# Shaping an antibody Fv against a DUF6894 protein

The target is a DUF6894 domain-containing protein from Hyphomicrobiales: MPRYFFHARVDGDLIPDREGFELRDADQAWRAATAVAVDLVEGESAGVALSIVIVVDDGAGNIVLEMPVSEAIASLDCPPRSN

The starting Fv has these heavy- and light-chain sequences: VH: EVQLVESGGGLVQPGGSLRLSCAASGFTDDLPAVHWVRQAPGKGLEWVASIYTVNDDTYYADSVKGRFTISADTSKNTAYLQMNSLRAEDTAVYYCARRDPEKLFPFASGWAYWGQGTLVTVSS VL: DIQMTQSPSSLSASVGDRVTITCRASQSILIFLAWYQQKPGKAPKLLIYSARRLQSGVPSRFSGSRSGTDFTLTISSLQPEDFATYYCQQYFDSTFTFGQGTKVEIK

The predicted pose of the binder on its target:
């Protein structure tokens, strides 16, 4: 299984995920990033939430996705495709 | 059925060495991170060292830098803490800990699994 | 280093009481805070992660909350088995700082 790393960028500073998580594919990684984004913003102000970006890479140096928290919240009405 | 088991504790003189082991069993992953925490008698918890096994990144508390070395053998699902130049203040119960491997948000989890601890006594 | 200041250092309470323990971080740690319970002679047990999330198997009388850098563990109705020492821990950075602990004694 591929391993994906879910970093958080807050005000330009990267908070690295050093463990990663094994997921089937990039679609699962997208859903995981959405859930991480929602979890990070619970109890935060709207301004702080807008400054957070989830950066996912595949451990080989490839950025799989970058997800601003605002996009994660908006995407809750349009769930990712599943296989 | 999942567990962490520490071993290798004992009585040692100041300046001596010990090697602790943390054996993982029943987990569904290859042990991507292991953390060592110690607790001196009657005292609180103190983080000691961590290893991230994907790229062998290691981190140490200032109190142990240069004396302790954390390592892992993922083929054996085991982490190690090599303790050199031991001092009386290193006397503690040593725990290993890790996060729940089934959590979707690994950096958002605390350490769900702990071993039973192994006692290290540094005394003349 | 990130300092975690926990209070009170100890408290006594009766079965059924609401108990509140606080932990303050010296800088922002977002939600990267955990609460542990430790009984004498035992390893710590994870209660709360991500400041507010209840770990599986932990009774619902335990809850966590966050306001900025101030974090609170609440036991809504203290039970005899809740006699223990409680620790907060930040896992925002690679120093993994614990609070000093709060000993809860049952009257």
């Amino acid at each position: 299984m591929p391993r994906y790393f879910f970093h958080a960028r807050v005000d330009g500073d990267l908070i690295p995920d050093r463990e990663g998580f094994e997921l089937r594919d990039a679609d699962q990684a997208w859903r995981a990033a959405t859930a991480v984004a929602v979890d990070l913003v619970e109890g935060e102000s709207a301004g702080v939430a807008l400054s957070i970006v989830i950066v996912v890479d595949d451990g080989a140096g490839n950025i799989v996705l970058e997800m601003p928290v605002s996009e994660a919240i908006a995407s809750l009405d349009c769930p990712p495709r599943s296989n | 059925e999942v567990q962490l088991v520490e071993s290798g504790g004992g009585l040692v003189q100041p300046g001596g060495s010990l090697r602790l082991s943390c054996a993982a069993s029943g987990f569904t992953d290859d042990l991507p991170a292991v953390h060592w925490v110690r607790q001196a008698p009657g005292k609180g918890l103190e983080w000691v060292a961590s290893i991230y096994t994907v790229n062998d990144d290691t981190y140490y508390a200032d109190s142990v830098k240069g004396r302790f070395t954390i390592s892992a053998d993922t083929s054996k699902n085991t982490a190690y803490l090599q303790m050199n130049s031991l001092r009386a203040e290193d006397t503690a119960v040593y725990y290993c800990a890790r996060r729940d491997p089934e959590k979707l948000f690994p950096f958002a989890s605390g350490w769900a699994y702990w071993g039973q601890g192994t006692l290290v006594t540094v005394s003349s | 280093d990130i300092q975690m200041t926990q209070s009170p250092s100890s408290l006594s309470a009766s079965v059924g009481d609401r108990v509140t323990i606080t932990c303050r971080a010296s800088q922002s740690i977002l939600i990267f805070l955990a609460w542990y319970q430790q009984k004498p002679g035992k390893a710590p047990k994870l209660l709360i992660y991500s400041a507010r999330r209840l770990q599986s198997g932990v009774p619902s009388r335990f809850s966590g909350s966050r306001s900025g850098t101030d974090f609170t563990l609440t036991i809504s109705s203290l039970q005899p088995e809740d006699f223990a020492t409680y620790y907060c821990q930040q896992y925002f950075d690679s120093t993994f700082t614990f609070g000093q602990g709060t000993k809860v004694e049952i009257k």

Numbering runs sequentially along each chain, not by an antibody scheme. All structures here are modelled, and every binding outcome is a prediction drawn from them, not a measurement.

The heavy chain sits over the target's D17–F21 loop, with Y52 and Y59 against R18 and R99 salt-bridged to E19. Its CDR-H3 phenylalanines reach target F6, A35 and V36. Light-chain R53, R52 and R66 pair with target D39, E42 and E44, respectively. This design is the first incumbent, the running best on which substitutions are made and judged.

## Design 1

Heavy-chain A33H/R99N changes two neighbours of target E19: A33 rests against it, while R99 forms the salt bridge and hydrogen-bonds to the G20 backbone. Should both substitutions be made, predicted recognition deteriorates sharply. No reliable binding mode emerges. Crowding by histidine, loss of the charge pair, or both could be responsible.

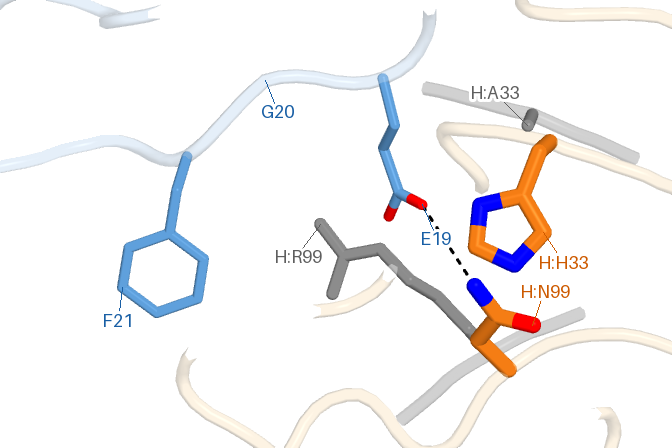
Heavy-chain A33H/R99N near target E19, G20 and F21, with old side chains gray, new ones orange and target residues blue. In every panel, a dashed line is a polar contact in that particular model; the description keeps to bonds found in a majority of the models.

## Design 2

Heavy-chain Y59I replaces a CDR-H2 tyrosine that lies against target R18 and hydrogen-bonds to it. The variant is predicted to be affinity-preserving, and the incumbent stays. Isoleucine still contacts R18, and heavy-chain D57 picks up a salt bridge to it, perhaps compensating for the missing hydroxyl.

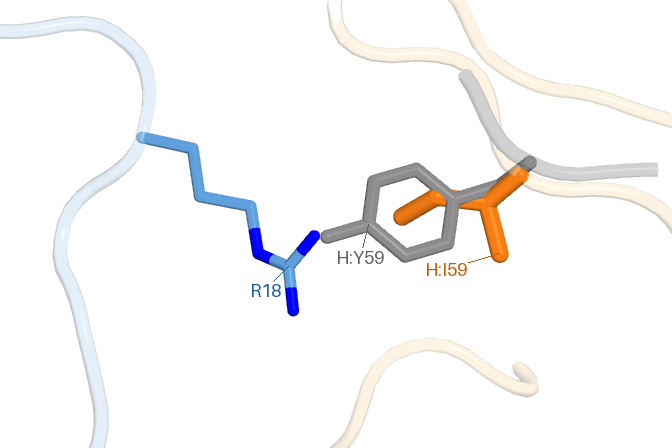
Heavy-chain Y59I beside target R18.

## Design 3

In light-chain L30F/F92S, the outgoing CDR-L1 leucine only grazes target V10, I15 and E44, while the CDR-L3 phenylalanine rests on I15. As far as predicted binding goes, the pair is beneficial and becomes the incumbent. F30 settles against target V10, V48 and I52, whereas S92 hardly reaches I15. Covering that hydrophobic patch plausibly drives the gain, though neither substitution is tested alone.

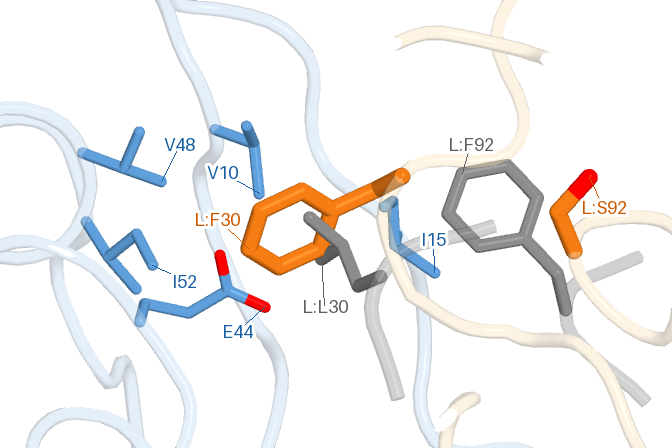
Light-chain L30F/F92S with target V10, I15, V48 and I52.

## Design 4

Heavy-chain F105P removes a CDR-H3 ring that, in the incumbent, lies against target I15 and D17. For this substitution, computed binding is higher, and it is carried forward. Proline merely brushes target F6, so contacts do not explain the gain; restricting the loop's backbone may help.

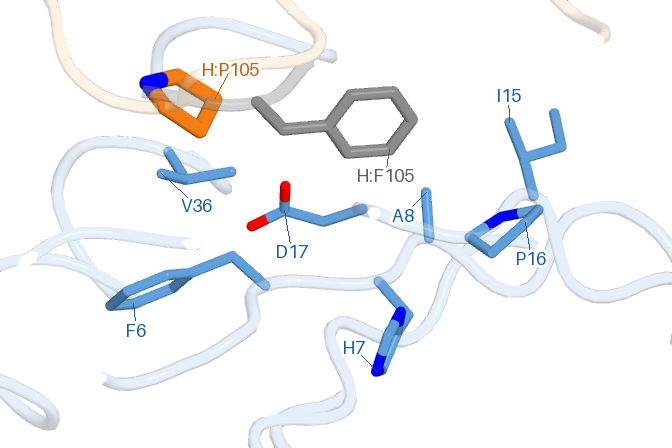
Heavy-chain F105P near target F6, I15 and D17.

## Design 5

Heavy-chain Y52R/light-chain R53Q alters both sides of the site. Y52 lies along target R18 and E19, and R53 holds target D39 through a salt bridge and a backbone hydrogen bond. The predicted effect on binding is strongly negative. The model finds no convincing pose. Arginine might repel R18, and glutamine cannot supply a charge for D39.

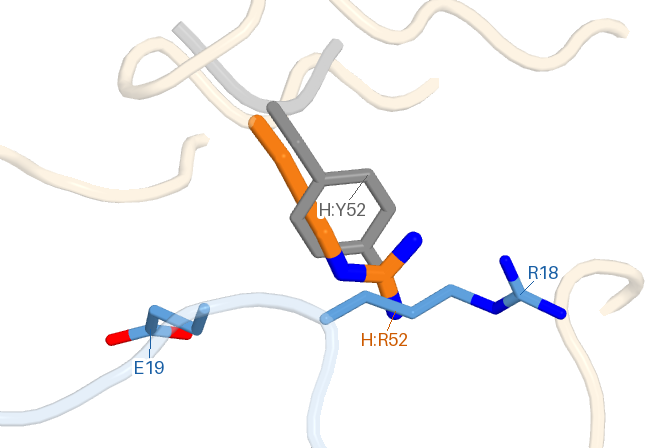
Heavy-chain Y52R beside target R18 and E19.

## Design 6

Heavy-chain Y52W/light-chain R53H revisits the same contacts with target R18, E19 and D39. With these substitutions, recognition is expected to deteriorate. Tryptophan keeps the tyrosine's partners and histidine keeps the backbone hydrogen bond, but the D39 salt bridge disappears, as does that between light-chain R66 and target E44. Weaker charge pairing is a likely cost.

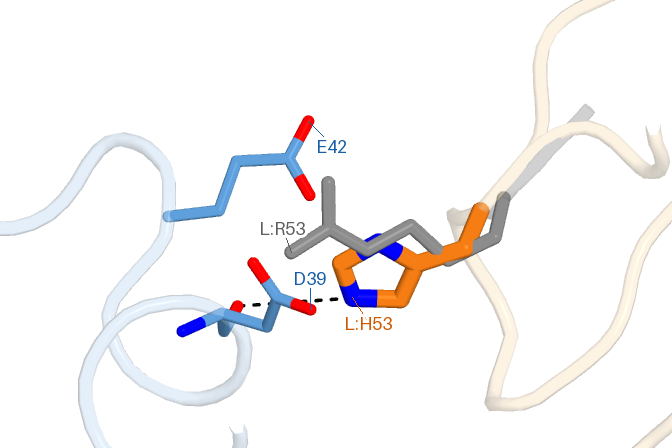
Light-chain R53H near target D39 and E42.

## Design 7

Heavy-chain V54Q/L104P replaces a CDR-H2 valine touching target R3 and a CDR-H3 leucine touching target F21. The variant is predicted to be affinity-lowering. Both contacts survive, and glutamine even adds a hydrogen bond to R3, leaving no obvious explanation. A second consecutive proline may strain the loop.

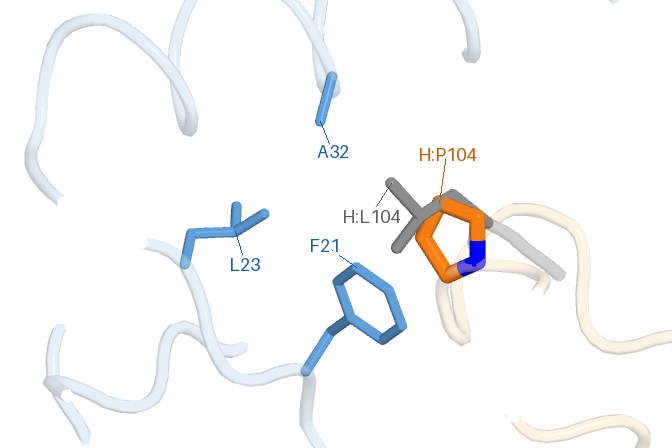
Heavy-chain L104P near target F21, L23 and A32.

## Design 8

Heavy-chain Y52E/light-chain F30P exchanges the ring on target R18 and E19 and the ring now on target V10, L40 and I52. For predicted binding, the combination is highly detrimental. The complex cannot be modelled with confidence. Glutamate could be repelled by E19, and proline probably cannot span the hydrophobic patch.

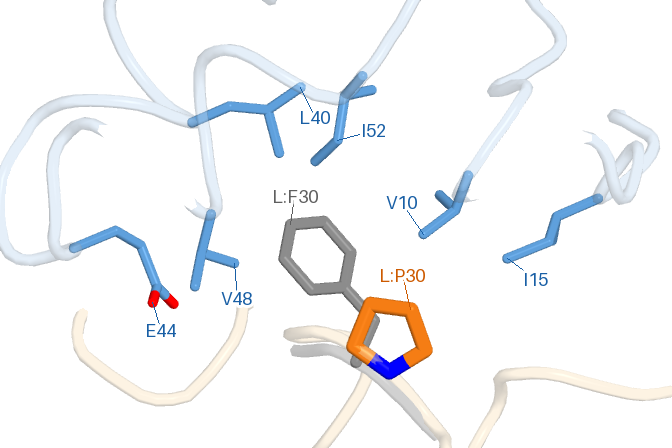
Light-chain F30P with target V10, L40 and I52.

## Design 9

Heavy-chain Y52R/light-chain S92I again replaces the tyrosine on target R18 and E19, along with the serine skimming target I15. For this pair, computed binding is far lower, without a dependable pose. Y52R is shared with design 5, making it the stronger suspect.

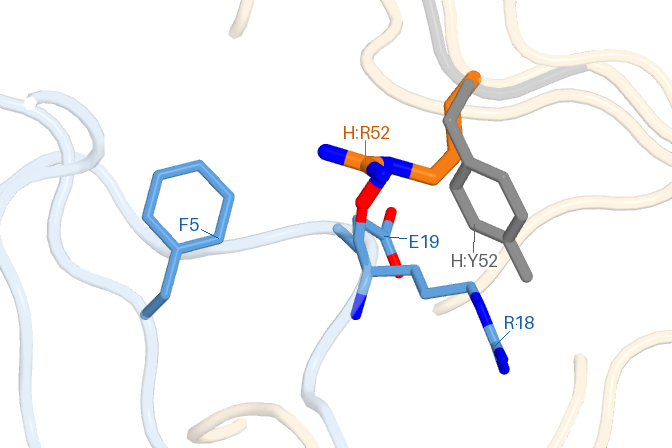
Heavy-chain Y52R with target F5, R18 and E19.

## Design 10

Heavy-chain P106R/F107I changes adjacent CDR-H3 residues: proline touches target D17, and phenylalanine touches target A8, V36 and L40. The predicted effect on binding is positive, giving a new incumbent. R106 lies along target D17, E19 and F21, salt-bridging E19 and hydrogen-bonding to the G20 backbone, while I107 contacts A8 and D17. Arginine seems well matched to this acidic loop, although isoleucine's share cannot be separated.

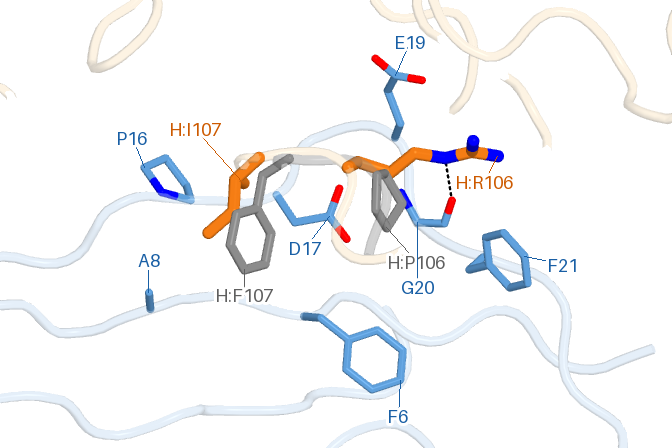
Heavy-chain P106R/F107I with target A8, D17, E19, G20 and F21.

## Design 11

Heavy-chain E102L/light-chain S92F replaces residues at the fringe of target F21 and I15, respectively. Should both be made, modelled recognition deteriorates greatly. F92 regains its contact with I15, but L102 finds no stable partner. Heavy-chain L104, P105 and R106 lose packing against target F6, V36 and E19, respectively, suggesting that CDR-H3 sits less well.

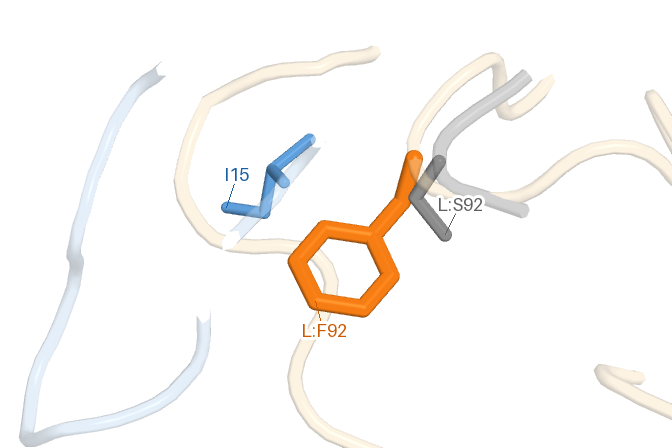
Light-chain S92F beside target I15.

## Design 12

Heavy-chain L104D puts a carboxylate where leucine nestles among target F6, F21 and V36. This variant is predicted to be strongly affinity-lowering. Aspartate makes only glancing contacts, the pose shifts, and heavy-chain R106 loses its salt bridge to target E19. This lone substitution points to a nonpolar pocket that resists burying a charge.

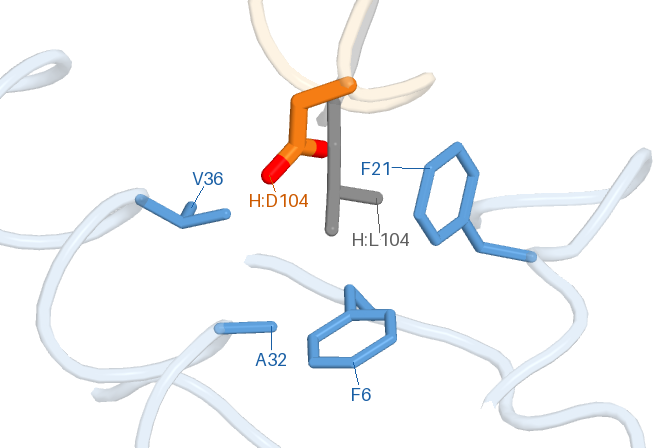
Heavy-chain L104D among target F6, F21, A32 and V36.

## Design 13

Heavy-chain N55Q/light-chain S92F changes a CDR-H2 asparagine with no persistent target contact and the serine near target I15. As far as computed binding goes, the pair is detrimental. Q55 brushes target F5 and F92 meets I15, but the Fv shifts and heavy-chain R106 gives up E19 and G20 for the target's P16 backbone. That exchange may be the cost.

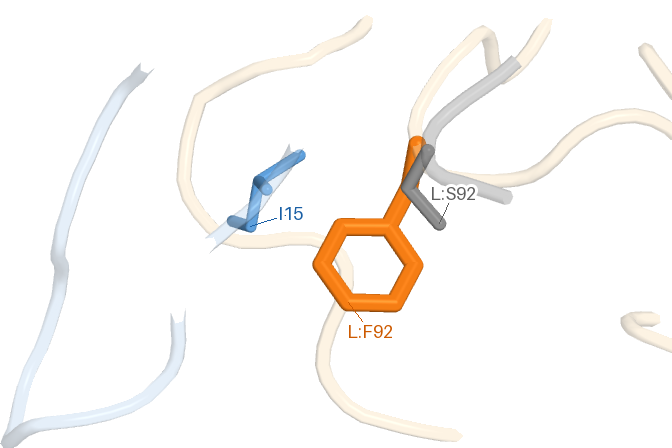
Light-chain S92F next to target I15.

## Design 14

Heavy-chain Y59L/light-chain S92F replaces the tyrosine hydrogen-bonded to target R18 and the serine bordering target I15. Here, predicted binding is lower. Leucine scarcely reaches R18, though heavy-chain D57 again bridges to it, and F92 contacts I15. Since Y59I was tolerated, suspicion falls on the recurring S92F, but leucine's poorer contact could also matter.

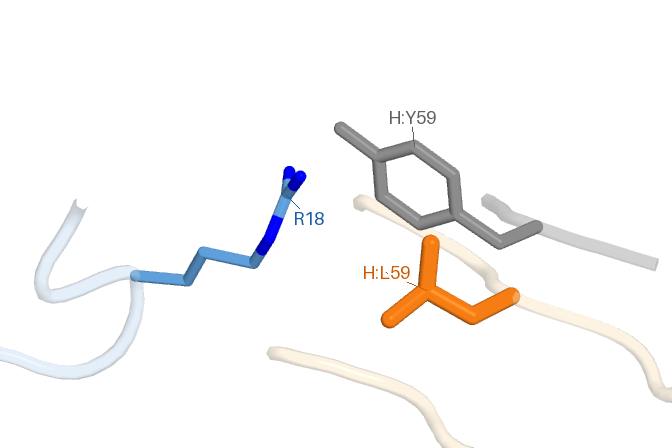
Heavy-chain Y59L beside target R18.

## Design 15

Heavy-chain Y52V/light-chain F30I substitutes branched aliphatics for the ring on target R18 and E19 and the ring on target V10, E44, V48 and I52. The predicted effect is severely negative, and no credible pose is found. Hydrophobicity alone seems insufficient; one or both sites may need an aromatic ring's reach.

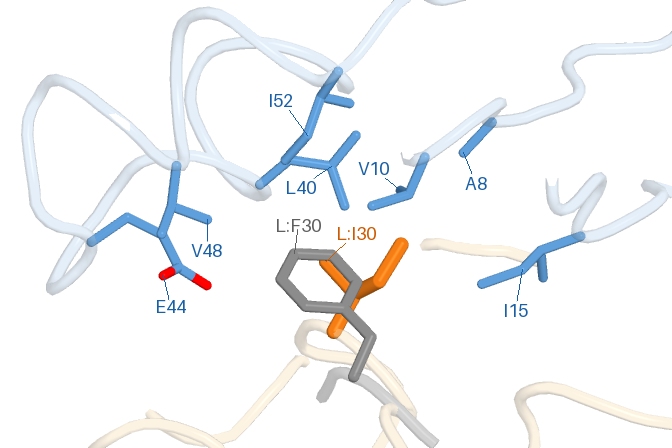
Light-chain F30I with target V10, E44, V48 and I52.

## Design 16

Heavy-chain R99K/light-chain F30Y alters the arginine salt-bridged to target E19 and the phenylalanine on the target's V10 patch. With both made, recognition is expected to continue about unaltered, so the incumbent stays. Lysine barely reaches E19, while tyrosine keeps the ring's contacts and hydrogen-bonds to the target's L40 backbone. The changes may offset each other, or heavy-chain R106 may serve E19 well enough.

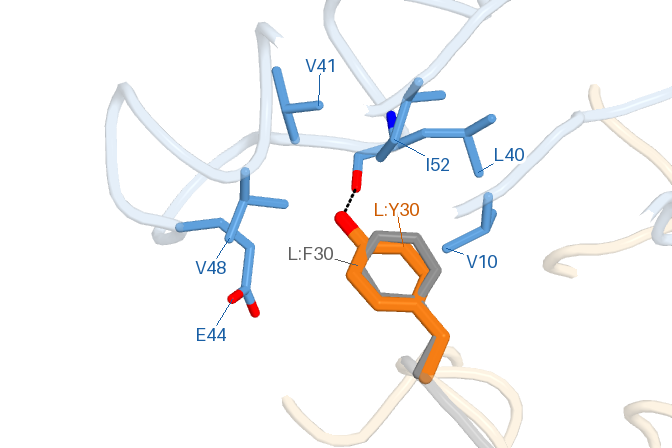
Light-chain F30Y with target V10, L40, V48 and I52.

## Design 17

Heavy-chain A33T/light-chain S92D changes the CDR-H1 alanine against target E19 and the serine near target I15. The variant is predicted to be markedly affinity-lowering. Both positions keep similar contacts, but heavy-chain D29 comes close to the like-charged E19, and CDR-H3 loses some packing. Threonine's bulk or another negative charge facing an acidic target could be responsible.

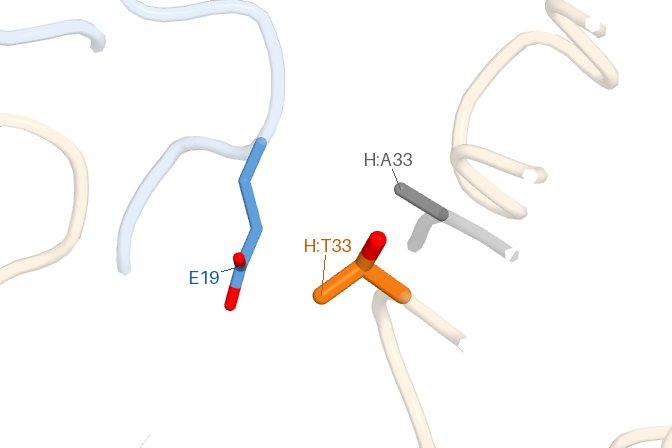
Heavy-chain A33T beside target E19.

## What this target wants

Design 10 is the best overall, carrying light-chain L30F/F92S and heavy-chain F105P/P106R/F107I, with a confidently modelled interface and predicted binding far better than the start's.

Its sequences are: VH: EVQLVESGGGLVQPGGSLRLSCAASGFTDDLPAVHWVRQAPGKGLEWVASIYTVNDDTYYADSVKGRFTISADTSKNTAYLQMNSLRAEDTAVYYCARRDPEKLPRIASGWAYWGQGTLVTVSS VL: DIQMTQSPSSLSASVGDRVTITCRASQSIFIFLAWYQQKPGKAPKLLIYSARRLQSGVPSRFSGSRSGTDFTLTISSLQPEDFATYYCQQYSDSTFTFGQGTKVEIK

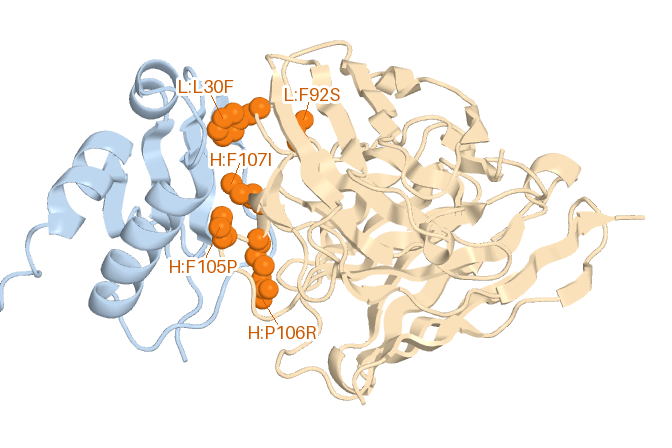
The final complex, with the target pale blue, the Fv pale orange and side chains that differ from the start as orange spheres.

The predictions favor hydrophobic cover in two places: an aromatic at light-chain 30, phenylalanine or possibly tyrosine, over target V10, V48 and I52, and leucine at heavy-chain 104 among target F6, F21 and V36. Proline suits heavy-chain 105, with isoleucine accommodated at 107.

They also favor arginines facing the target's acids: heavy-chain R106, supported by R99, at E19, and light-chain R52, R53 and R66 along D39, E42 and E44. Heavy-chain Y52 is best kept against target R18 and E19, whereas position 59 tolerates isoleucine.

The clearest thing to avoid is an acid at heavy-chain 104. Replacing heavy-chain Y52, enlarging heavy-chain A33, removing the ring at light-chain 30, or changing light-chain S92 to something bulky or acidic also accompanies poorer predicted binding, though always alongside a second substitution.